The target is the regulatory protein RecX from Erythrobacteraceae: MRKIRERGVAEGEELDPAAVVERLIELKYVDDEAYAMSKAGGLLRKGYGARRVEQALRADGIDEGLRGDLTPSEVETRRAVILLARKRRFGPFGDALPDGLEGHKKREKQIAAIVRAGHGFDAARTVVEANSEEELDEWLIDAQEAER

The starting design is a helical minibinder of 83 residues: ESEEEKLIELLEEVRDLLELLLELLEDDPDEKEEWEQAYADFIYELFEDDEEDVDYEEADEMAENFYLKLTKAAIKAAKKKAQ

Backbone model:
């Protein structure tokens, strides 16, 4: 956070309530930023998606501007959903799905679980329906290369 | 067609229509998210008990009702996109 003015309190502002309020707001924003960054990172490392991060930060009273600045990148998002699938043994990380209705049930419940964790439907489908772990590694690399 | 095969086919039609709707809603991320959540809720409600046999009449009715909701939303989204 760049300071706009290092001397926000001049001679006439020493007892100025408006200047004191502005300074307190700046300090709160800095504290909120450190807290929000730590919480967002923690949720992603647990496999939650961007929607869950947004919900959690909003519930904690983090303002919209800071939440926007902390939106996970595509790389961070793909890494989180792959981690969730590995942890929960979804898609290529689990056993082959049976034929028939039981297989449909398991596949759709896996997709739904990932959506509930805060990921988009396209990401959930990609992960659950991948044919191999290597396919997901390539999917992650694609996002890393697109950021360059 | 067996009851199982009929339900599978209906669920596949639901998925196809959902994916079409989500594509039509690319310019409306809030509504897109709402339908993604609605789909997840539908799946959890349809398959609430992992261990119990499926009541095919109830499952068909639930899937047809969701399909109808998706159809209405897709028509609305398509009309909006055509303008």
């Amino acid at each position: 956070m760049r300071k706009i003015r290092e001397r926000g309190v001049a001679e006439g502002e020493e007892l100025d309530p408006a200047a004191v309020v502005e300074r307190l707001i700046e300090l709160k924003y800095v504290d909120d930023e450190a807290y929000a960054m730590s919480k967002a990172g923690g949720l992603l490392r647990k496999g939650y998606g961007a929607r869950r991060v947004e919900q959690a930060l909003r519930a904690d009273g983090i303002d919209e501007g800071l939440r926007g600045d902390l939106t996970p990148s595509e790389v961070e998002t793909r890494r989180a959903v792959i981690l969730l699938a590995r942890k929960r043994r979804f898609g290529p990380f689990g056993d082959a799905l049976p034929d028939g209705l039981e297989g449909h049930k398991k596949r759709e419940k896996q997709i739904a679980a990932i959506v509930r964790a805060g990921h988009g439907f396209d990401a959930a489908r990609t992960v659950v329906e991948a044919n191999s772990e290597e396919e997901l590694d390539e999917w992650l690399i694609d996002a890393q290369e697109a950021e360059r | 067609e067996s009851e199982e095969e009929k339900l599978i086919e209906l669920l596949e039609e639901v998925r196809d229509l959902l994916e079409l709707l989500l594509e039509l809603l690319e310019d409306d991320p809030d509504e897109k998210e709402e339908w993604e959540q609605a789909y997840a809720d539908f799946i959890y409600e349809l398959f609430e008990d992992d261990e119990e046999d499926v009541d095919y009449e109830e499952a068909d009715e639930m899937a047809e009702n969701f399909y109808l909701k998706l159809t209405k939303a897709a028509i609305k989204a398509a009309k909006k996109k055509a303008q």

The site on RecX is largely helical, with exposed hydrophobic side chains at L101 and F121. Between them lies a stretch that includes H104, K105, E108, K109, A112 and R116, while R51, R125 and E129 add charges around the F121 end. The binder meets this surface mainly with its first two helices and the loop that follows them. Below, target R51 and all residues numbered from 100 upward belong to RecX, and the rest belong to the binder.

Nothing here is measured in a laboratory: structures and outcomes alike are computed. Each candidate is made from the current lead and compared with it, beginning with the starting design.

Under D16A/Y44E/V54M, predicted affinity for the target goes down. Y44, in helix 2, lies across target K109, A112 and R116, whereas glutamate reaches only R116, with which it forms a salt bridge. In the loop, M54 merely grazes the L101 that valine rested against, and position 16 makes no lasting contact in either form. Reduced nonpolar contact may be the cost, but no one mutation can be singled out.

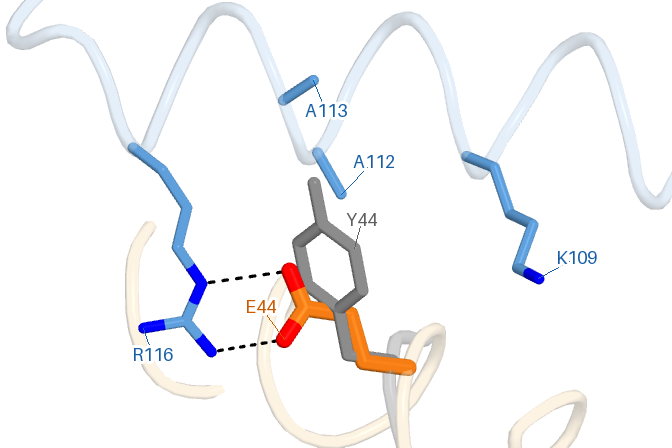
Y44E beside target K109, A112, A113 and R116, with the old side chain gray, the new one orange and the target's residues blue. Only one of the repeated predictions is pictured each time, with dashes for its possible hydrogen bonds; some don't hold up in repeat predictions, and the text doesn't count them.

The likely effect of Y44K/E51D/Y56F is that binding gets much weaker. The complex cannot be modelled reliably, so only the old contacts offer clues. Lysine at 44 would bring a positive charge toward target K109 and R116, a plausible source of repulsion. Y56 in helix 3, which touches L101, also loses its hydroxyl, while binder E51 has no stable contact to lose.

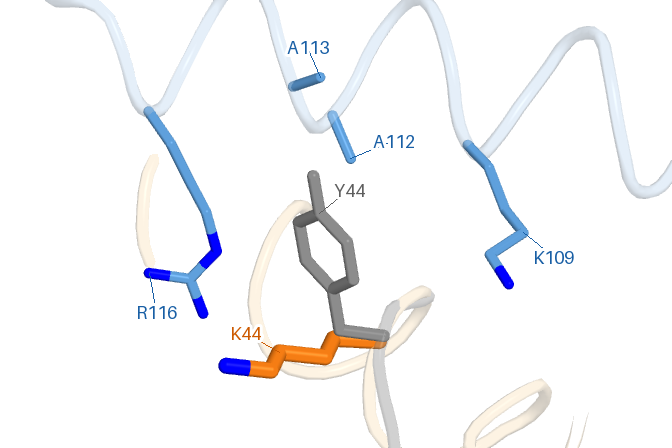
Y44K with target K109, A112, A113 and R116.

Predicted binding strength for the R15Y/K32Y/E33Y/I43W variant is far lower than for the current lead, and its placement on RecX is uncertain. In the lead, R15 of helix 1 pairs with target E108 and E129, and E33 pairs with target R51. Tyrosine can replace neither charge. K32 only brushes D122, but I43 sits against E108, K109 and A112, where tryptophan may be too bulky.

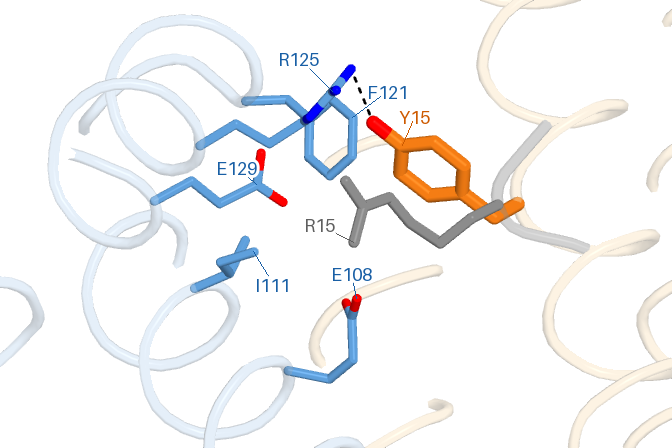
R15Y with target E108, I111, F121, R125 and E129.

R15N/L22K/D41Q in the binder is predicted to weaken binding greatly, again without a dependable model of the complex. Neutral amides replace the charges that link R15 to target E108 and E129 and D41 to R116. Lysine also replaces a leucine that covers F121. Any of these losses could contribute.

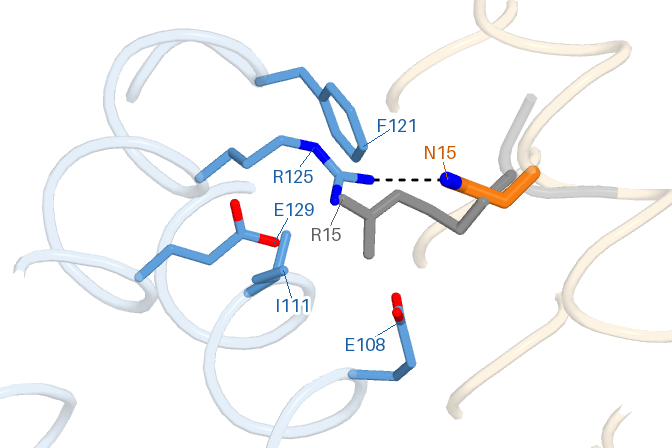
R15N with target E108, I111, F121, R125 and E129.

Next to the current lead, the E4W/I8Y/E36Y variant is expected to bind far worse. No trustworthy binding geometry emerges. In the lead, E4 hydrogen-bonds to the backbone of target L101, and I8 fits against G100, L101 and H104. E36 both pairs with target R51 and hydrogen-bonds to the backbone of F121. Large rings probably reproduce these close polar contacts poorly and may crowd the surface.

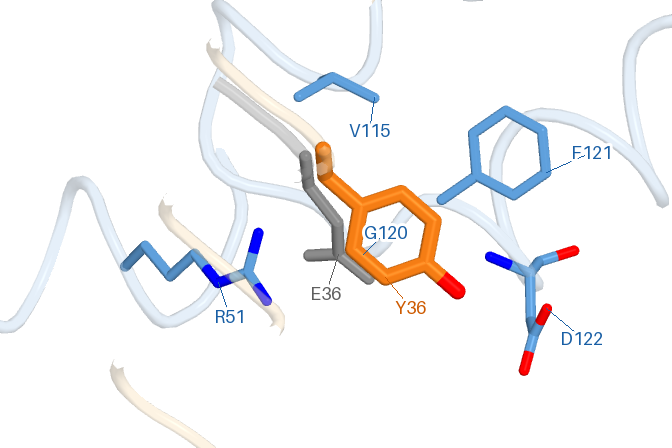
E36Y, with the variant laid onto the earlier design's pose, beside target R51, V115, G120, F121 and D122.

Under E4D/E12K/D49E/D50E, computed affinity falls sharply. The shorter D4 still touches target L101 but loses the hydrogen bond to its backbone, and K12 scarcely reaches the H104 that glutamate lay against. In the loop, E50 keeps the salt bridge to K109 but gives up the salt bridge and backbone hydrogen bond to K105. Position 49 stays marginal. The lost bonds suggest that side-chain length matters even when charge is conserved, although the charge reversal at 12 may share the blame.

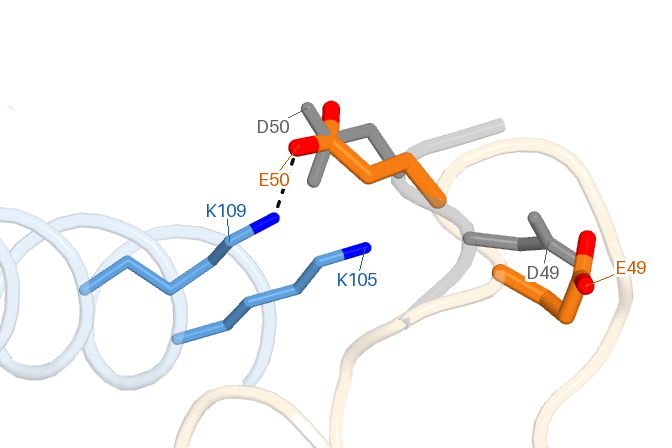
D50E and D49E with target K105 and K109.

The likely effect of I8L/L18F/Q37E/Y44E is that binding gets stronger. Q37 hardly reaches target R116, but E37 forms a salt bridge with it. E44 does the same, giving up the tyrosine's contacts with K109 and A112. Together with D41, they set an acidic cluster against the arginine. F18 keeps the leucine's contact with F121, now ring against ring, and L8 stays on G100 and H104 while leaving L101. Y44E also appears in the weaker first candidate, so the credit belongs to the combination. All four mutations are carried forward.

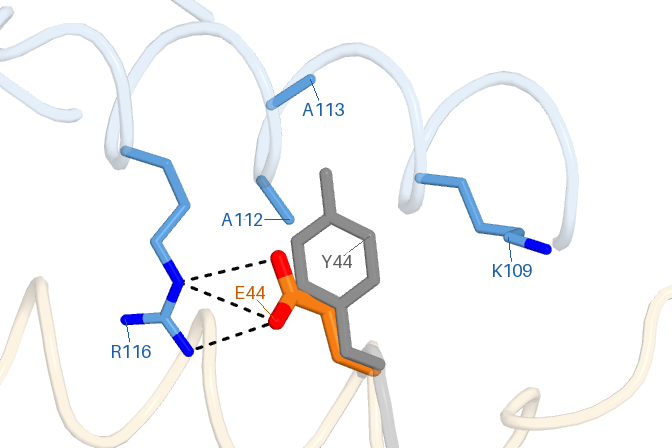
Y44E with target K109, A112, A113 and R116.

Binding strength for the L8F/A40E/F47Y variant is modelled as far lower than for the current lead. F8 adds contact with target L101, and Y47 gains a hydrogen bond to H104 while losing K109. A40 nestles against A112 and V115, but glutamate there retains only A112, and both E37 and D41 lose their salt bridges to R116. A plausible reading is that a long, charged side chain on this small hydrophobic patch displaces helix 2.

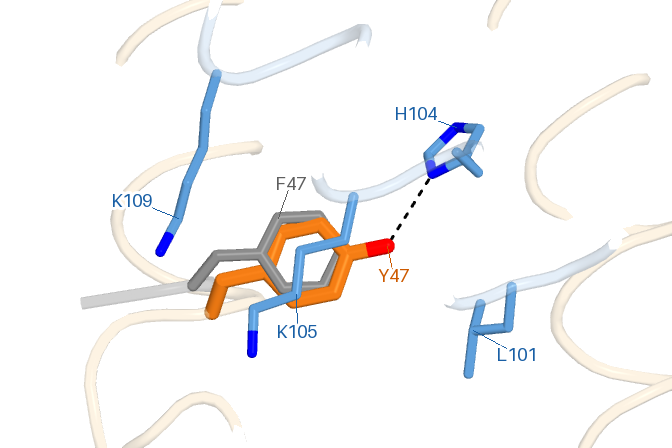
F47Y with target L101, H104, K105 and K109.

R15L in the binder is predicted to weaken binding severely. Leucine preserves the contact with target F121 but cannot form the arginine's salt bridges to E108 and E129. Elsewhere, contacts including the pairing of E37 with R116 are lost, and new ones to L101 evidently do not compensate. This single mutation points to the charge of R15 as important, in keeping with the earlier candidates bearing tyrosine or asparagine there.

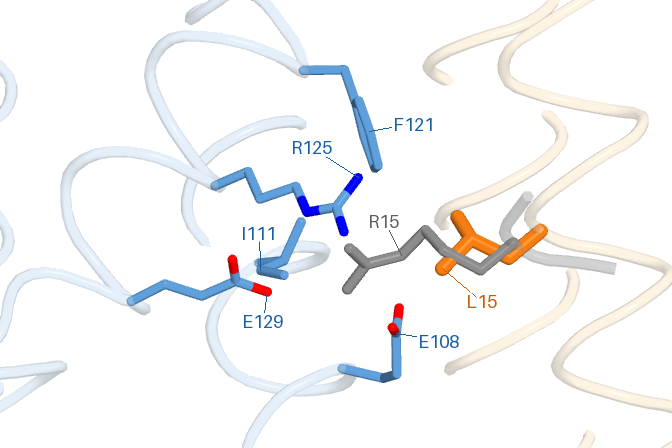
R15L with target E108, I111, F121, R125 and E129.

Next to the current lead, the F47Y variant is predicted to bind better. Like phenylalanine, tyrosine at this end of helix 2 lies against target K105 and K109 and keeps a backbone hydrogen bond with K109. It also reaches L101 and H104, hydrogen-bonding to the histidine. The gain probably comes from this extended, partly polar fit. It also implies that the large loss with L8F/A40E/F47Y owes more to the other two mutations. F47Y joins the lead.

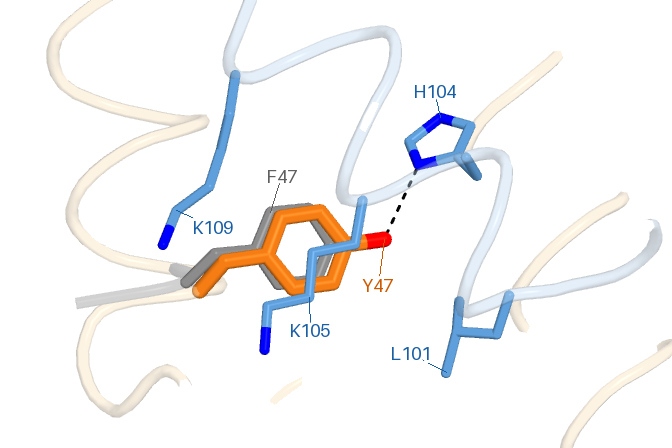
F47Y with target L101, H104, K105 and K109.

Under L7Q/R15Y/L22H/E36A, predicted affinity drops steeply. Q7 nearly loses the leucine's contact with target L101. Y15 touches E108 and F121 but forms no salt bridges, and A36 gives up both the pairing with target R51 and the hydrogen bond to the F121 backbone. H22 stays on F121 and gains a hydrogen bond to D122, apparently too little to offset these losses.

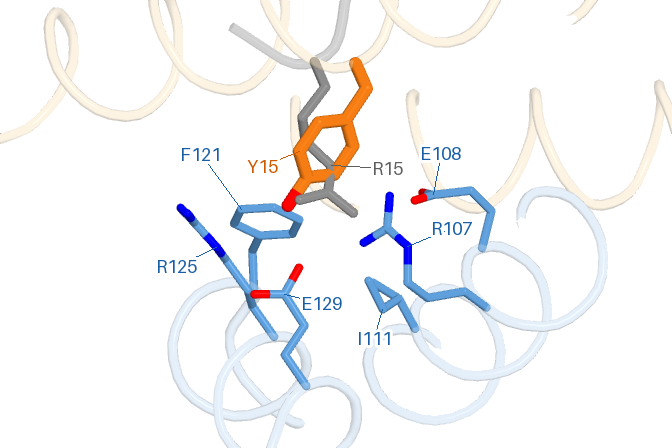
R15Y with target R107, E108, I111, F121, R125 and E129.

The likely effect of D27N/E58K/L68A is that binding gets stronger. Position 27 lies in a loop and positions 58 and 68 in helix 3, and none makes a lasting contact with RecX before or after. E37 loses a salt bridge to target R51 that appeared with F47Y. The contacts do not explain the improvement, which might arise from the binder's own fold or overall charge. All three mutations are carried forward.

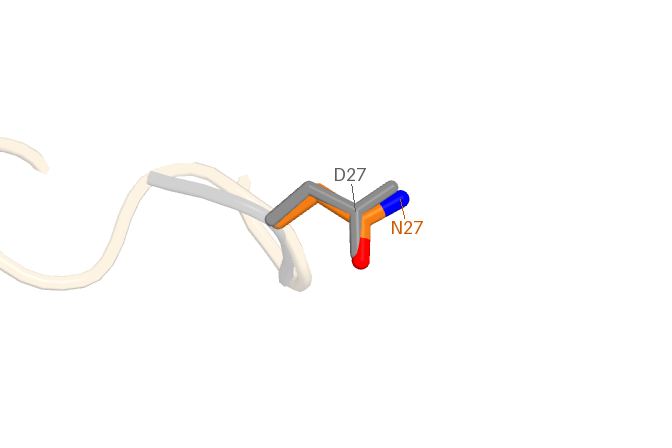
D27N, with no target residue close enough to be drawn.

Predicted binding strength for the Y47W variant is about level with the current lead. Tryptophan lies against target L101, K105 and K109 but lacks the tyrosine's hydrogen bonds to H104 and K109. Meanwhile A40 and I43 gain contacts with V115 and A112, and V54 and Y56 leave L101. The H104 hydrogen bond thus seems dispensable when a larger ring fills the space. The lead keeps tyrosine.

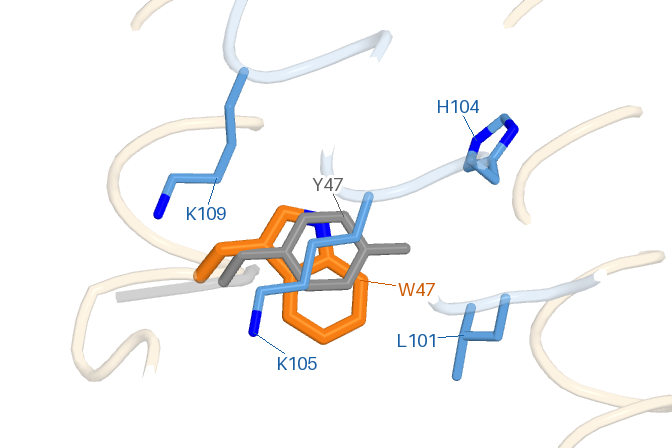
Y47W with target L101, H104, K105 and K109.

L11V/D41H/Y47D/Y56Q in the binder is expected to weaken binding greatly. D47 forms a salt bridge with target K105 but abandons H104 and K109. H41 loses the aspartate's pairing with R116, and Q56 no longer holds L101, while V11 retains the leucine's contact with H104. A new charge pair appears to be a poor return for the aromatic surface and salt bridge given up.

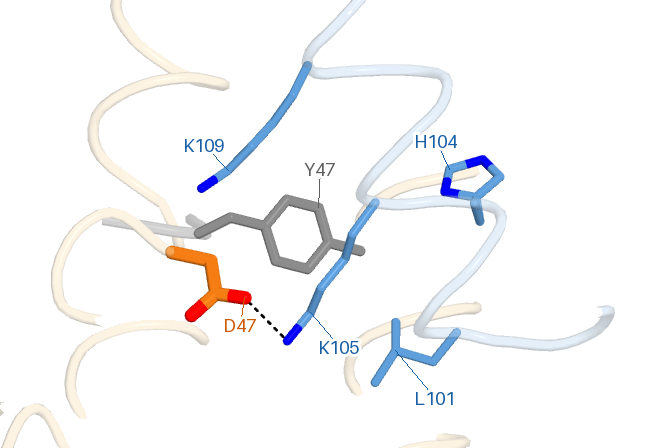
Y47D with target L101, H104, K105 and K109.

Next to the current lead, the E12S/F18I/Y47F/E51V variant is predicted to bind worse. I18 makes only glancing contact with target F121. F47 touches L101, H104 and K105 but loses K109 and the hydrogen bond to H104, reversing a mutation that helped on its own. Binder V51 makes new contacts with L101, E102 and K105, seemingly without making up the difference. Position 12 has no stable contact either way.

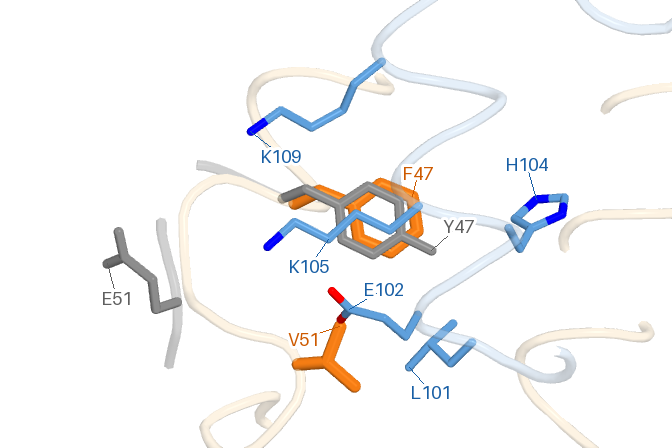
Y47F and E51V with target L101, E102, H104, K105 and K109.

Under L7I, computed affinity holds roughly steady. Isoleucine rests against target L101 just as leucine does, suggesting that this helix 1 position accepts either shape of aliphatic side chain. The lead keeps leucine.

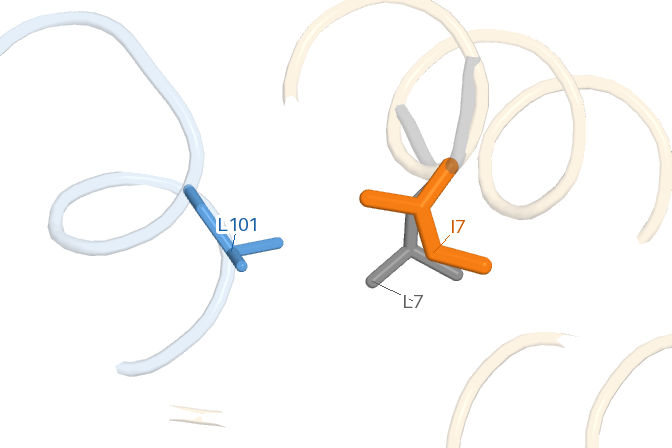
L7I with target L101.

The best design overall carries I8L/L18F/D27N/Q37E/Y44E/F47Y/E58K/L68A. It has a confidently modelled interface and is predicted to bind far better than the starting design.

Its sequence is: ESEEEKLLELLEEVRDLFELLLELLENDPDEKEEWEEAYADFIEELYEDDEEDVDYEKADEMAENFYAKLTKAAIKAAKKKAQ

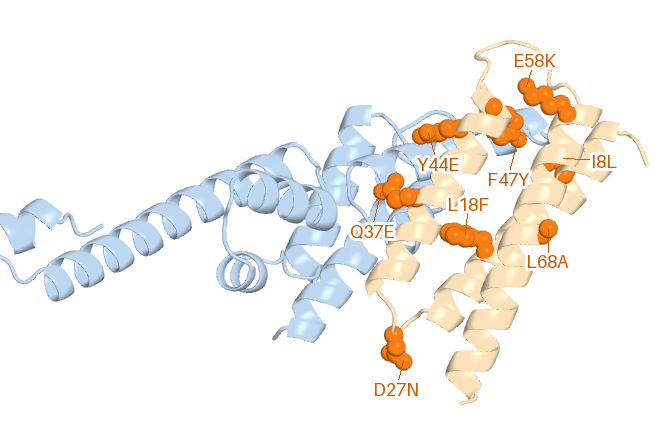
The whole final complex, with the target pale blue, the binder pale orange and the side chains that differ from the start shown as orange spheres.

The predictions favor a binder that covers both hydrophobic landmarks of RecX and matches the charges around them. Target L101 takes leucine or isoleucine at binder position 7, supported by L8, V54 and Y56, with E4 reaching its backbone. Target F121 is surrounded by F18, L22 and Y39, with E36 bonding to its backbone. The clearest single-position preferences are arginine at 15, facing E108 and E129, and tyrosine or tryptophan at 47, lying along K105 and K109. The favored designs also present acids to the target's arginines: E33 and E36 to R51, E19 to R125, and E37, D41 and E44 to R116.

Above all, the predictions argue against replacing R15 with a neutral residue. More tentatively, since the evidence comes from combined mutations, they disfavor a long charged side chain in place of A40, lysine at 44, aspartate at 47, bulky rings at 4, 8, 36 or 43, and changes in the length of the acids at 4 and 50.